The target was a four-helix bundle protein from an unclassified Gemmatimonas. Its site was a helical face where small and hydrophobic residues lay among charged and polar ones.

Target sequence: MPTHRDLKVWQRSHDLAARIHDVTRGNPAATAPDLVSQIRRSAQSIPANIAEGRGLRTNPQFRRHLDIALGSAAETDAHLSVCLDRDLLSAKLVLDLRDELSTIQRMLVALKGSLPQR

Starting minibinder, 94 residues: MSLKELKELFEKVLEALKDDLGEVTPEEVAEKFKELDPEIKVIDVKIKRLEGLVPFYMKIIDKNGKKYYAFAWFYYDEDEEKWKAGGFSIARVN

In silico complex, binder last:
Amino acid sequence: MPTHRDLKVWQRSHDLAARIHDVTRGNPAATAPDLVSQIRRSAQSIPANIAEGRGLRTNPQFRRHLDIALGSAAETDAHLSVCLDRDLLSAKLVLDLRDELSTIQRMLVALKGSLPQR
Amino acid sequence: MSLKELKELFEKVLEALKDDLGEVTPEEVAEKFKELDPEIKVIDVKIKRLEGLVPFYMKIIDKNGKKYYAFAWFYYDEDEEKWKAGGFSIARVN
């Protein structure tokens, strides 16, 4: 069975989590450490759950982890809104990150829908 | 109001609504908050349902004018046949 690394949605979410970690260094981390901790954790949860679900033996277990990945994506989007409202990240950067996150969400929905009922 | 107190209030609201998560409206969420704490304002409630997933977004203004962004999400566990909490966050906006 191919590994989670063969999934384009894993690759995109992994890169997104790394980008979010990178752009929250410096002033955001100094100014809002709790928010930065929350967005980093939710962003990392996306690829982690894709990978964990891919390794499980049943489609219901995989779908459950894809749901957790989808919820983590929604949580990351919510934190981006707070980052924008607090002027921690520029509007352009937030838009770019939300566009990528939206693409990841659509790919997760499609992946979830492609799984057999069992 | 402290973040701890706000988190506890939000948890009470979600517990009160847990059996209706598939059908609850933004207005019903705001009403439940008002029932439990009339001194806060809950605005911009959004519920963006996906199959098996219910995220809640809202802004909360406490009696002192402090603004918070609150987010919670639930997912449907097919094995247990019930909704389960996925995550919960509150962040101060101002």
């Amino acid at each position: 069975m191919p590994t989670h690394r063969d999934l384009k949605v894993w690759q995109r979410s992994h890169d997104l989590a790394a980008r979010i970690h990178d752009v929250t260094r410096g002033n955001p981390a100094a100014t809002a450490p709790d928010l930065v901790s929350q967005i980093r954790r939710s962003a990392q949860s996306i690829p982690a759950n894709i990978a964990e679900g891919r390794g499980l033996r049943t489609n219901p277990q995989f779908r459950r982890h894809l749901d957790i990945a989808l919820g983590s994506a929604a949580e990351t989007d919510a934190h981006l809104s707070v980052c924008l409202d607090r002027d921690l990240l520029s509007a352009k950067l937030v838009l770019d990150l939300r566009d990528e996150l939206s693409t990841i969400q659509r790919m997760l929905v499609a992946l979830k829908g492609s799984l057999p009922q069992r | 109001m402290s973040l701890k107190e706000l988190k506890e209030l939000f948890e009470k609201v979600l517990e009160a609504l847990k059996d209706d998560l598939g059908e609850v409206t933004p207005e019903e969420v705001a009403e439940k908050f008002k029932e439990l704490d009339p001194e806060i304002k809950v605005i911009d409630v959004k519920i963006k349902r996906l199959e098996g997933l219910v995220p809640f977004y809202m802004k909360i203004i406490d009696k002192n004018g402090k603004k918070y962004y609150a987010f919670a999400w639930f997912y449907y566990d097919e094995d247990e046949e019930k909704w389960k909490a996925g995550g919960f966050s509150i962040a101060r906006v101002n």

Nothing was assayed: the structures and all effects on binding were predicted by a model.

The binder laid a sheet across this face. From strand 2, its Leu53, Pro55 and Tyr57 covered target Leu70, Gly71, Ala74 and Ala78. From strand 3, its Tyr69, Phe71, Trp73 and Tyr75 ran from target Val82 to Asp67, and on strand 4 its Ser89 hydrogen-bonded to target Glu75. Each variant was built on, and compared with, the best design so far, the baseline.

The D77E/G87S variant, set against the start, was a roughly equivalent binder in the prediction. On binder strand 3, the longer Glu77 formed a salt bridge with target Arg64, which aspartate had only brushed. On strand 4, Ser87 added a hydrogen bond to target Glu75. These exposed pairings perhaps gained little over contact with water, and neither substitution was kept.

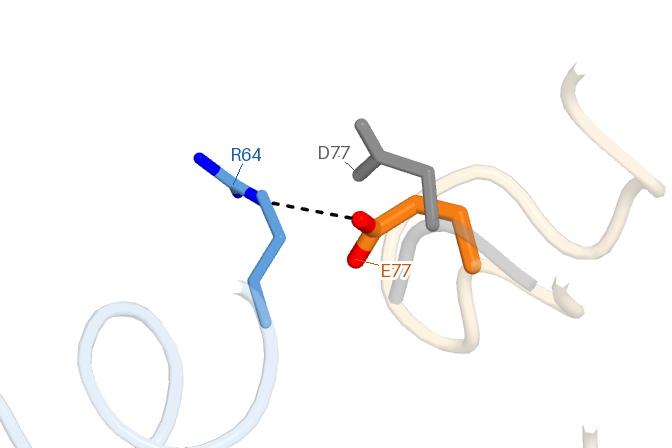
D77E beside target Arg64, with the old side chain gray, the new one orange and target residues blue. Throughout, dashed lines are the polar contacts of just the one model drawn; a bond that most other predictions lack is treated as absent in the text.

With Y57V and Y75D, predicted binding was greatly diminished. The binder's tyrosines had rested on target Ala78 and Asp67, respectively, and without them it could not be placed reliably. Lost aromatic surface or a carboxylate facing target Asp67 could have been responsible.

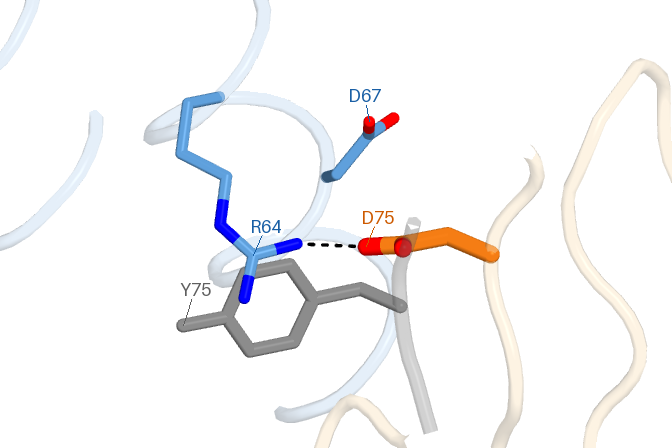
Y75D with target Arg64 and Asp67.

The G52N/A91K variant seemed, in the model, to bind about as strongly as the baseline, and was set aside. Binder Ala91, on strand 4, had grazed target Leu35, whereas lysine reached target Val82 and hydrogen-bonded to Gln38. The binder's loop residue Asn52 made only glancing contacts, and its Ser89 lost the bond to target Glu75, so gains and losses may have cancelled.

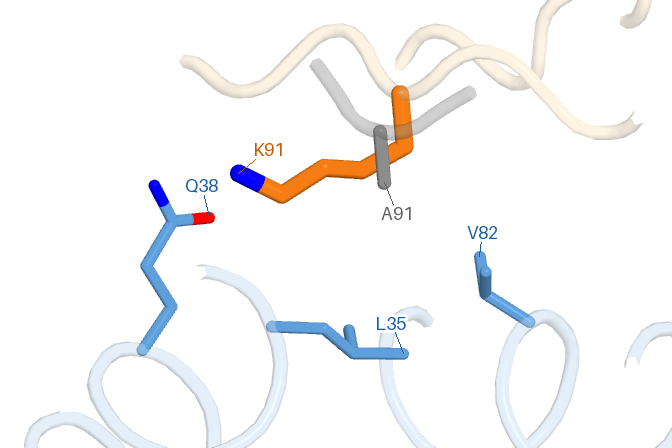
A91K among target Leu35, Gln38 and Val82.

For F71Y, the computed call was much worse. Binder Phe71 had sat over target Ala74, Glu75 and Ala78, and tyrosine left no dependable binding mode. The only addition was a hydroxyl, which suggests that this central spot could not accommodate a bulkier, polar ring tip.

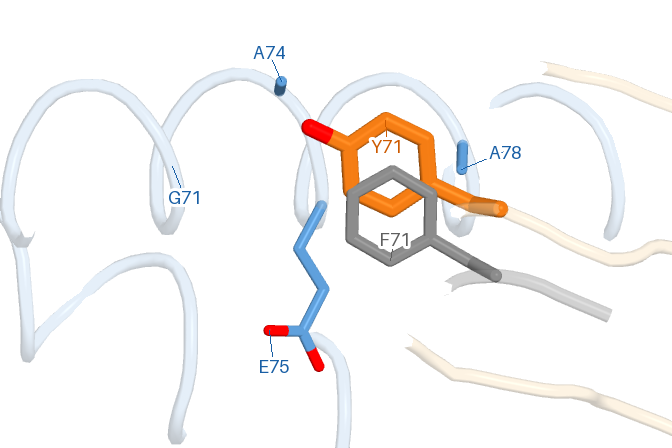
F71Y over target Gly71, Ala74, Glu75 and Ala78.

The L53R/P55W variant was a far weaker predicted binder than the baseline. On strand 2, Leu53 had covered target Leu70 and Gly71, and Pro55 had met target Ala74. No convincing complex emerged afterwards, plausibly because a long charged chain and a bulky indole did not fit so close to the helix.

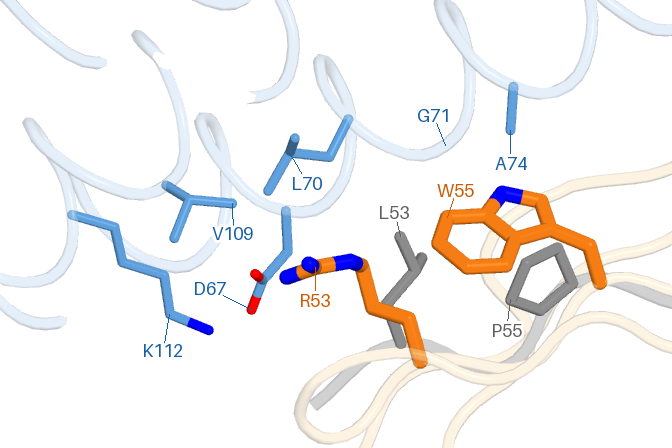
L53R and P55W near target Leu70, Gly71 and Ala74.

When W73H and S89V were examined, modelled binding was diminished. Binder Trp73 had spanned target Ile68 and Gly71, but histidine reached only the glycine. Binder Val89 lay against target Glu75 without serine's hydrogen bond. Either loss could have mattered.

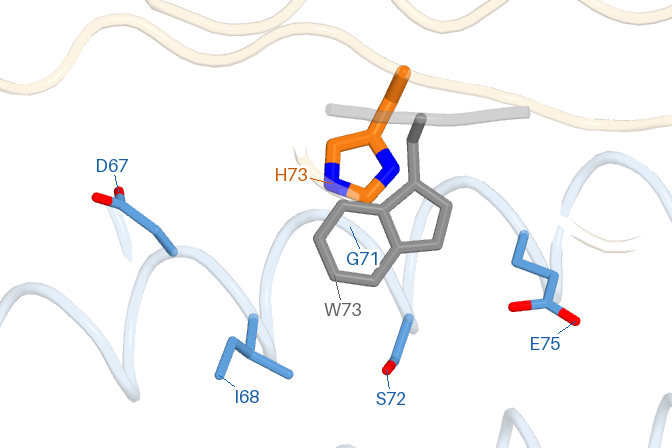
W73H facing target Ile68, Gly71 and Glu75.

The Y69I variant appeared to bind about as well as the baseline in the prediction. On binder strand 3, isoleucine kept tyrosine's contact with target Val82 but gave up Ala78. The ring seemed dispensable in this background, though the tyrosine stayed.

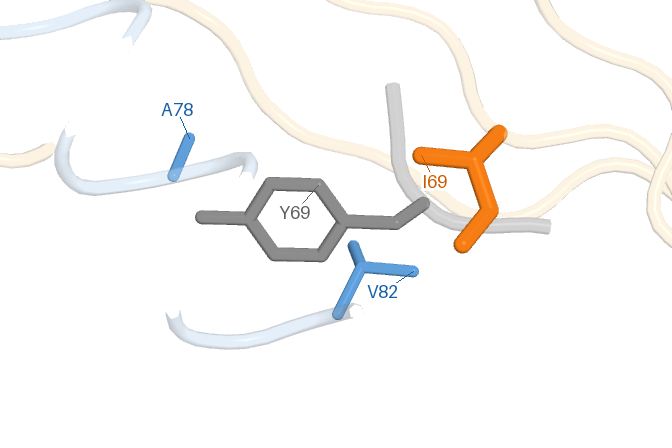
Y69I beside target Ala78 and Val82.

For A91S, the predicted call was much better, and it became the baseline. Where alanine had skimmed target Leu35, binder Ser91 settled against target Val82. Binder Tyr69 gained contact with target Ser81 and a hydrogen bond to Asp85, although binder Ser89 let go of target Glu75. A small polar residue may have let this end of the sheet seat more closely.

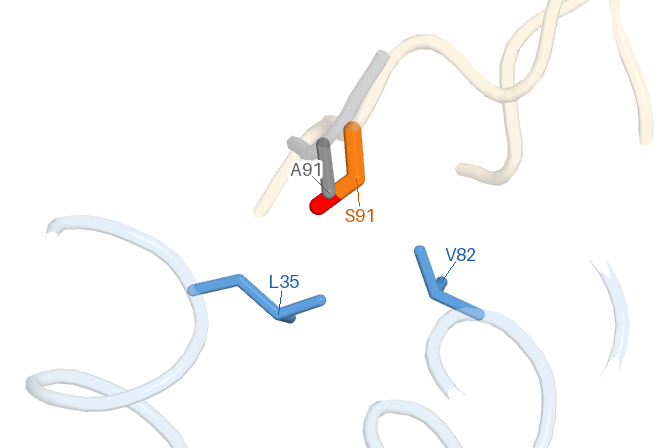
A91S with target Leu35 and Val82.

The E51W variant, set against this new baseline, was a much weaker binder in the model. The backbone of the binder's loop residue Glu51 had hydrogen-bonded to target Lys112; tryptophan leaned on target Val109 instead, and contacts along binder strand 3 shifted. The hydrophobic contact apparently made a poor replacement for a polar anchor beside a lysine.

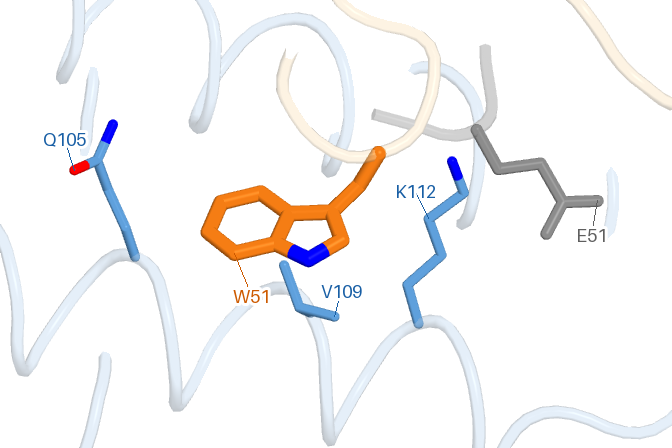
E51W near target Gln105, Val109 and Lys112.

With G52N and S91Y, computed binding was sharply diminished. Binder Tyr91 only skirted target Gln38, His79 and Val82, losing serine's close fit against the valine, while binder Asn52 stayed as peripheral as glycine. Bulk at position 91 was the likelier cause, although the substitutions were not separated.

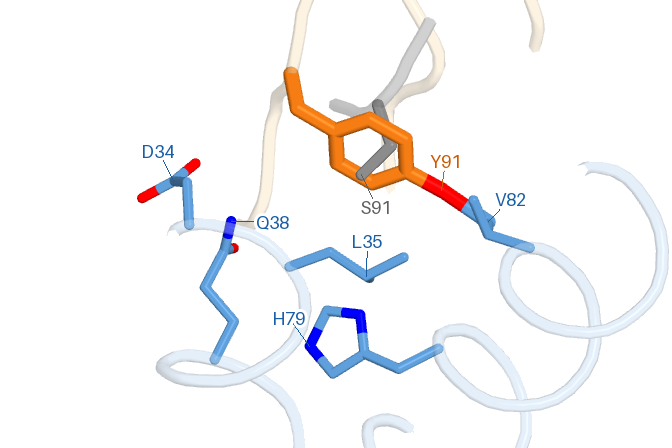
S91Y among target Gln38, His79 and Val82.

The W73F/V93L variant seemed, by prediction, to bind more strongly than the baseline, and both substitutions were carried forward. Binder Phe73 still covered target Ile68 and Gly71 but lacked the hydrogen bond that the indole had by then formed with target Glu75, which paired again with binder Ser89. In the binder's tail, Leu93 met target Val82 as valine had, and binder Tyr69 moved back to target Ala78. Neither substitution could be credited alone.

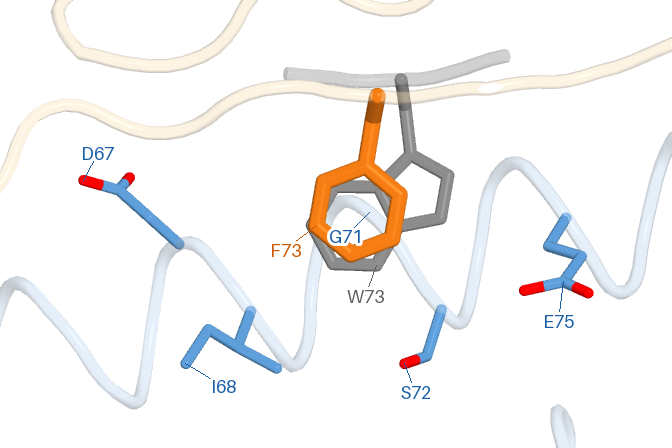
W73F facing target Ile68, Gly71 and Glu75.

For Y69L with D79R, the modelled call was much worse. Binder Leu69 retained the contacts with target Ala78 and Val82, and loop residue Arg79 just brushed target Gln61, much as aspartate had. The contacts did not explain so large a drop.

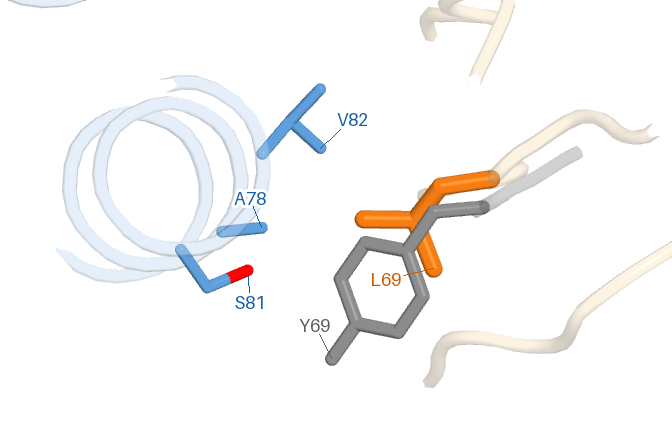
Y69L beside target Ala78, Ser81 and Val82.

The E51K/E78G variant was a weaker predicted binder than the baseline. Binder Lys51 preserved the backbone hydrogen bond to target Lys112, though it brought a like charge nearby. In another binder loop, Gly78 gave up glutamate's contact with target Pro60 and salt bridge with Arg63. Both acids may have suited their basic surroundings.

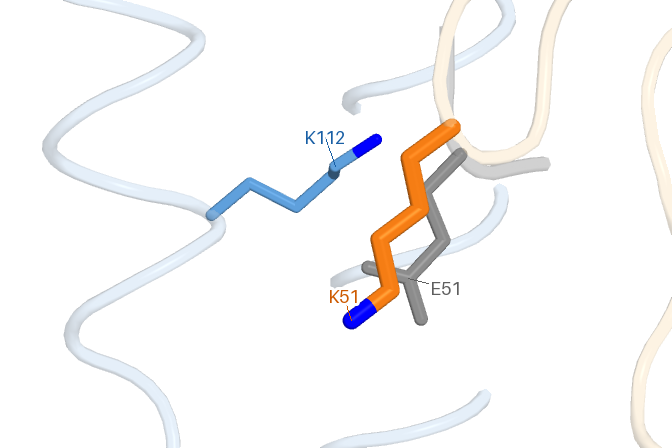
E51K next to target Lys112.

When A85L and F88L were examined, predicted binding was enhanced, and both joined the baseline. On binder strand 4, position 85 had no consistent target contact before or after. Binder Leu88 grazed target Arg41 and Glu75, where phenylalanine had grazed only the glutamate. Such contacts hardly accounted for the gain; an effect on the binder's own packing was possible.

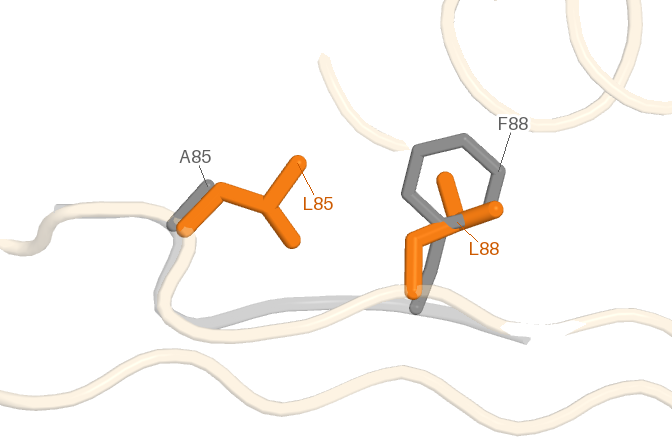
F88L and A85L, with no target residue near enough to draw.

The L53H/G87R variant appeared, in the model, to bind far less strongly than the baseline. Binder His53 hydrogen-bonded to the backbone of target Asp67 but lost leucine's hold on target Gly71. Binder Arg87 formed a salt bridge with target Glu75, which glycine had scarcely reached, but also approached target Arg41. Repulsion or poorer hydrophobic cover may have outweighed the new bonds.

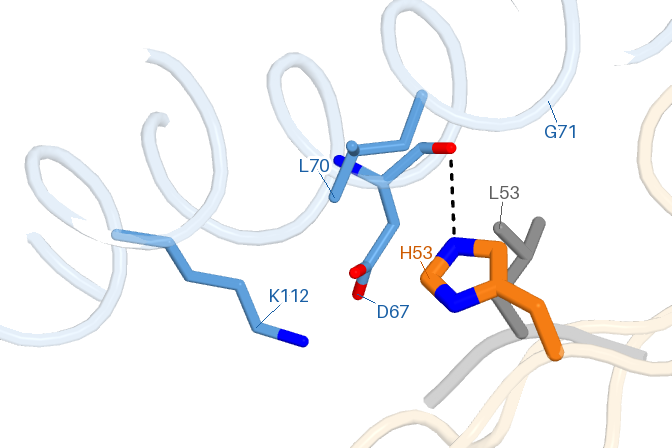
L53H among target Asp67, Leu70, Gly71 and Lys112.

For G52S with L88V, the computed call was no real difference, and the baseline stood. Binder Ser52 turned glycine's faint contacts with target Asp67 and Lys112 into hydrogen bonds, while binder Val88 drew away from the target. The bonds from binder Glu51 to target Lys112 and binder Ser89 to target His79 disappeared, perhaps making an even trade.

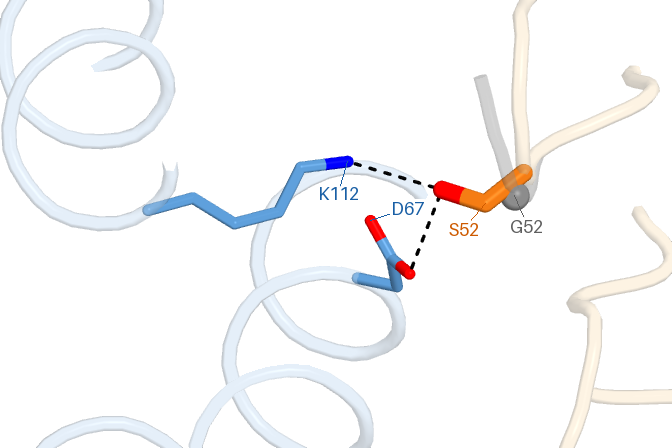
G52S with target Asp67 and Lys112.

The K67V/F73W variant, set against the baseline, was a weaker binder by prediction. Binder position 67, on strand 3, stayed off the target. The restored Trp73 bonded to target Glu75 again, while binder Ser89 lost its bonds to target Glu75 and His79, and binder Ile90 its backbone bond to target Gln38. This suggested competition between indole and serine for the glutamate, although position 73 was never changed alone.

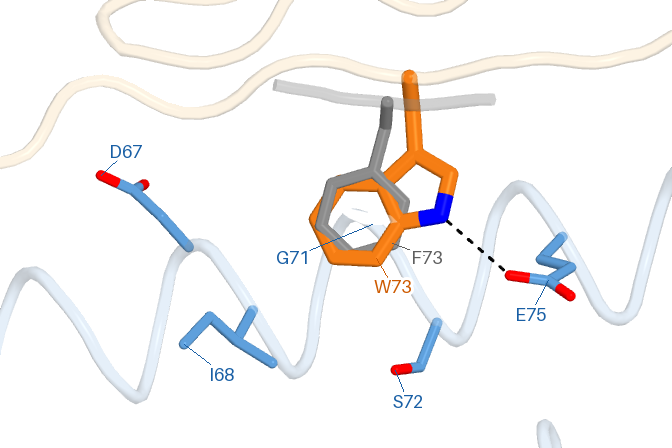
F73W facing target Ile68, Gly71 and Glu75.

The best design carried W73F, A85L, F88L, A91S and V93L. It was predicted to bind far better than the start, with a confidently modelled interface.

Final sequence: MSLKELKELFEKVLEALKDDLGEVTPEEVAEKFKELDPEIKVIDVKIKRLEGLVPFYMKIIDKNGKKYYAFAFFYYDEDEEKWKLGGLSISRLN

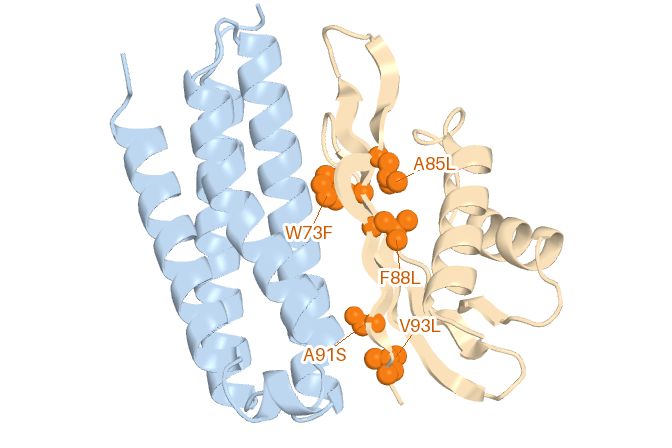
The final complex, with the target pale blue, the binder pale orange and side chains that differ from the start as orange spheres.

For this target, the predictions favored a nonpolar sheet centre over the helix's small residues: binder Leu53 on target Leu70 and Gly71, Phe73 on target Ile68 and Gly71, and Phe71 and Tyr57 around target Ala74 and Ala78. Strand 4 did best with small hydroxyl residues, Ser89 bonding to target Glu75 and His79, and Ser91, the clearest single gain, bonding to target Gln38 beside Val82. Binder Tyr69 and Leu93 also covered that valine, and the backbones of binder Ile90 and Arg92 held target Gln38 and Arg86. At the other end, binder Tyr75 lay on target Arg64 and Ile68, and the binder's acidic Glu51, Asp77 and Glu78 met target Lys112, Arg64 and Arg63, respectively, the first through its backbone.

The predictions argued against a hydroxyl on binder ring 71 and tryptophan at 51. Less certainly, since these came in pairs, they disfavored polar or charged residues at 53, shrinking the tyrosines at 57 and 75, a large aromatic at 91, and stripping acids from the loops. Extra hydrogen bonds or salt bridges were no guarantee of better predicted binding.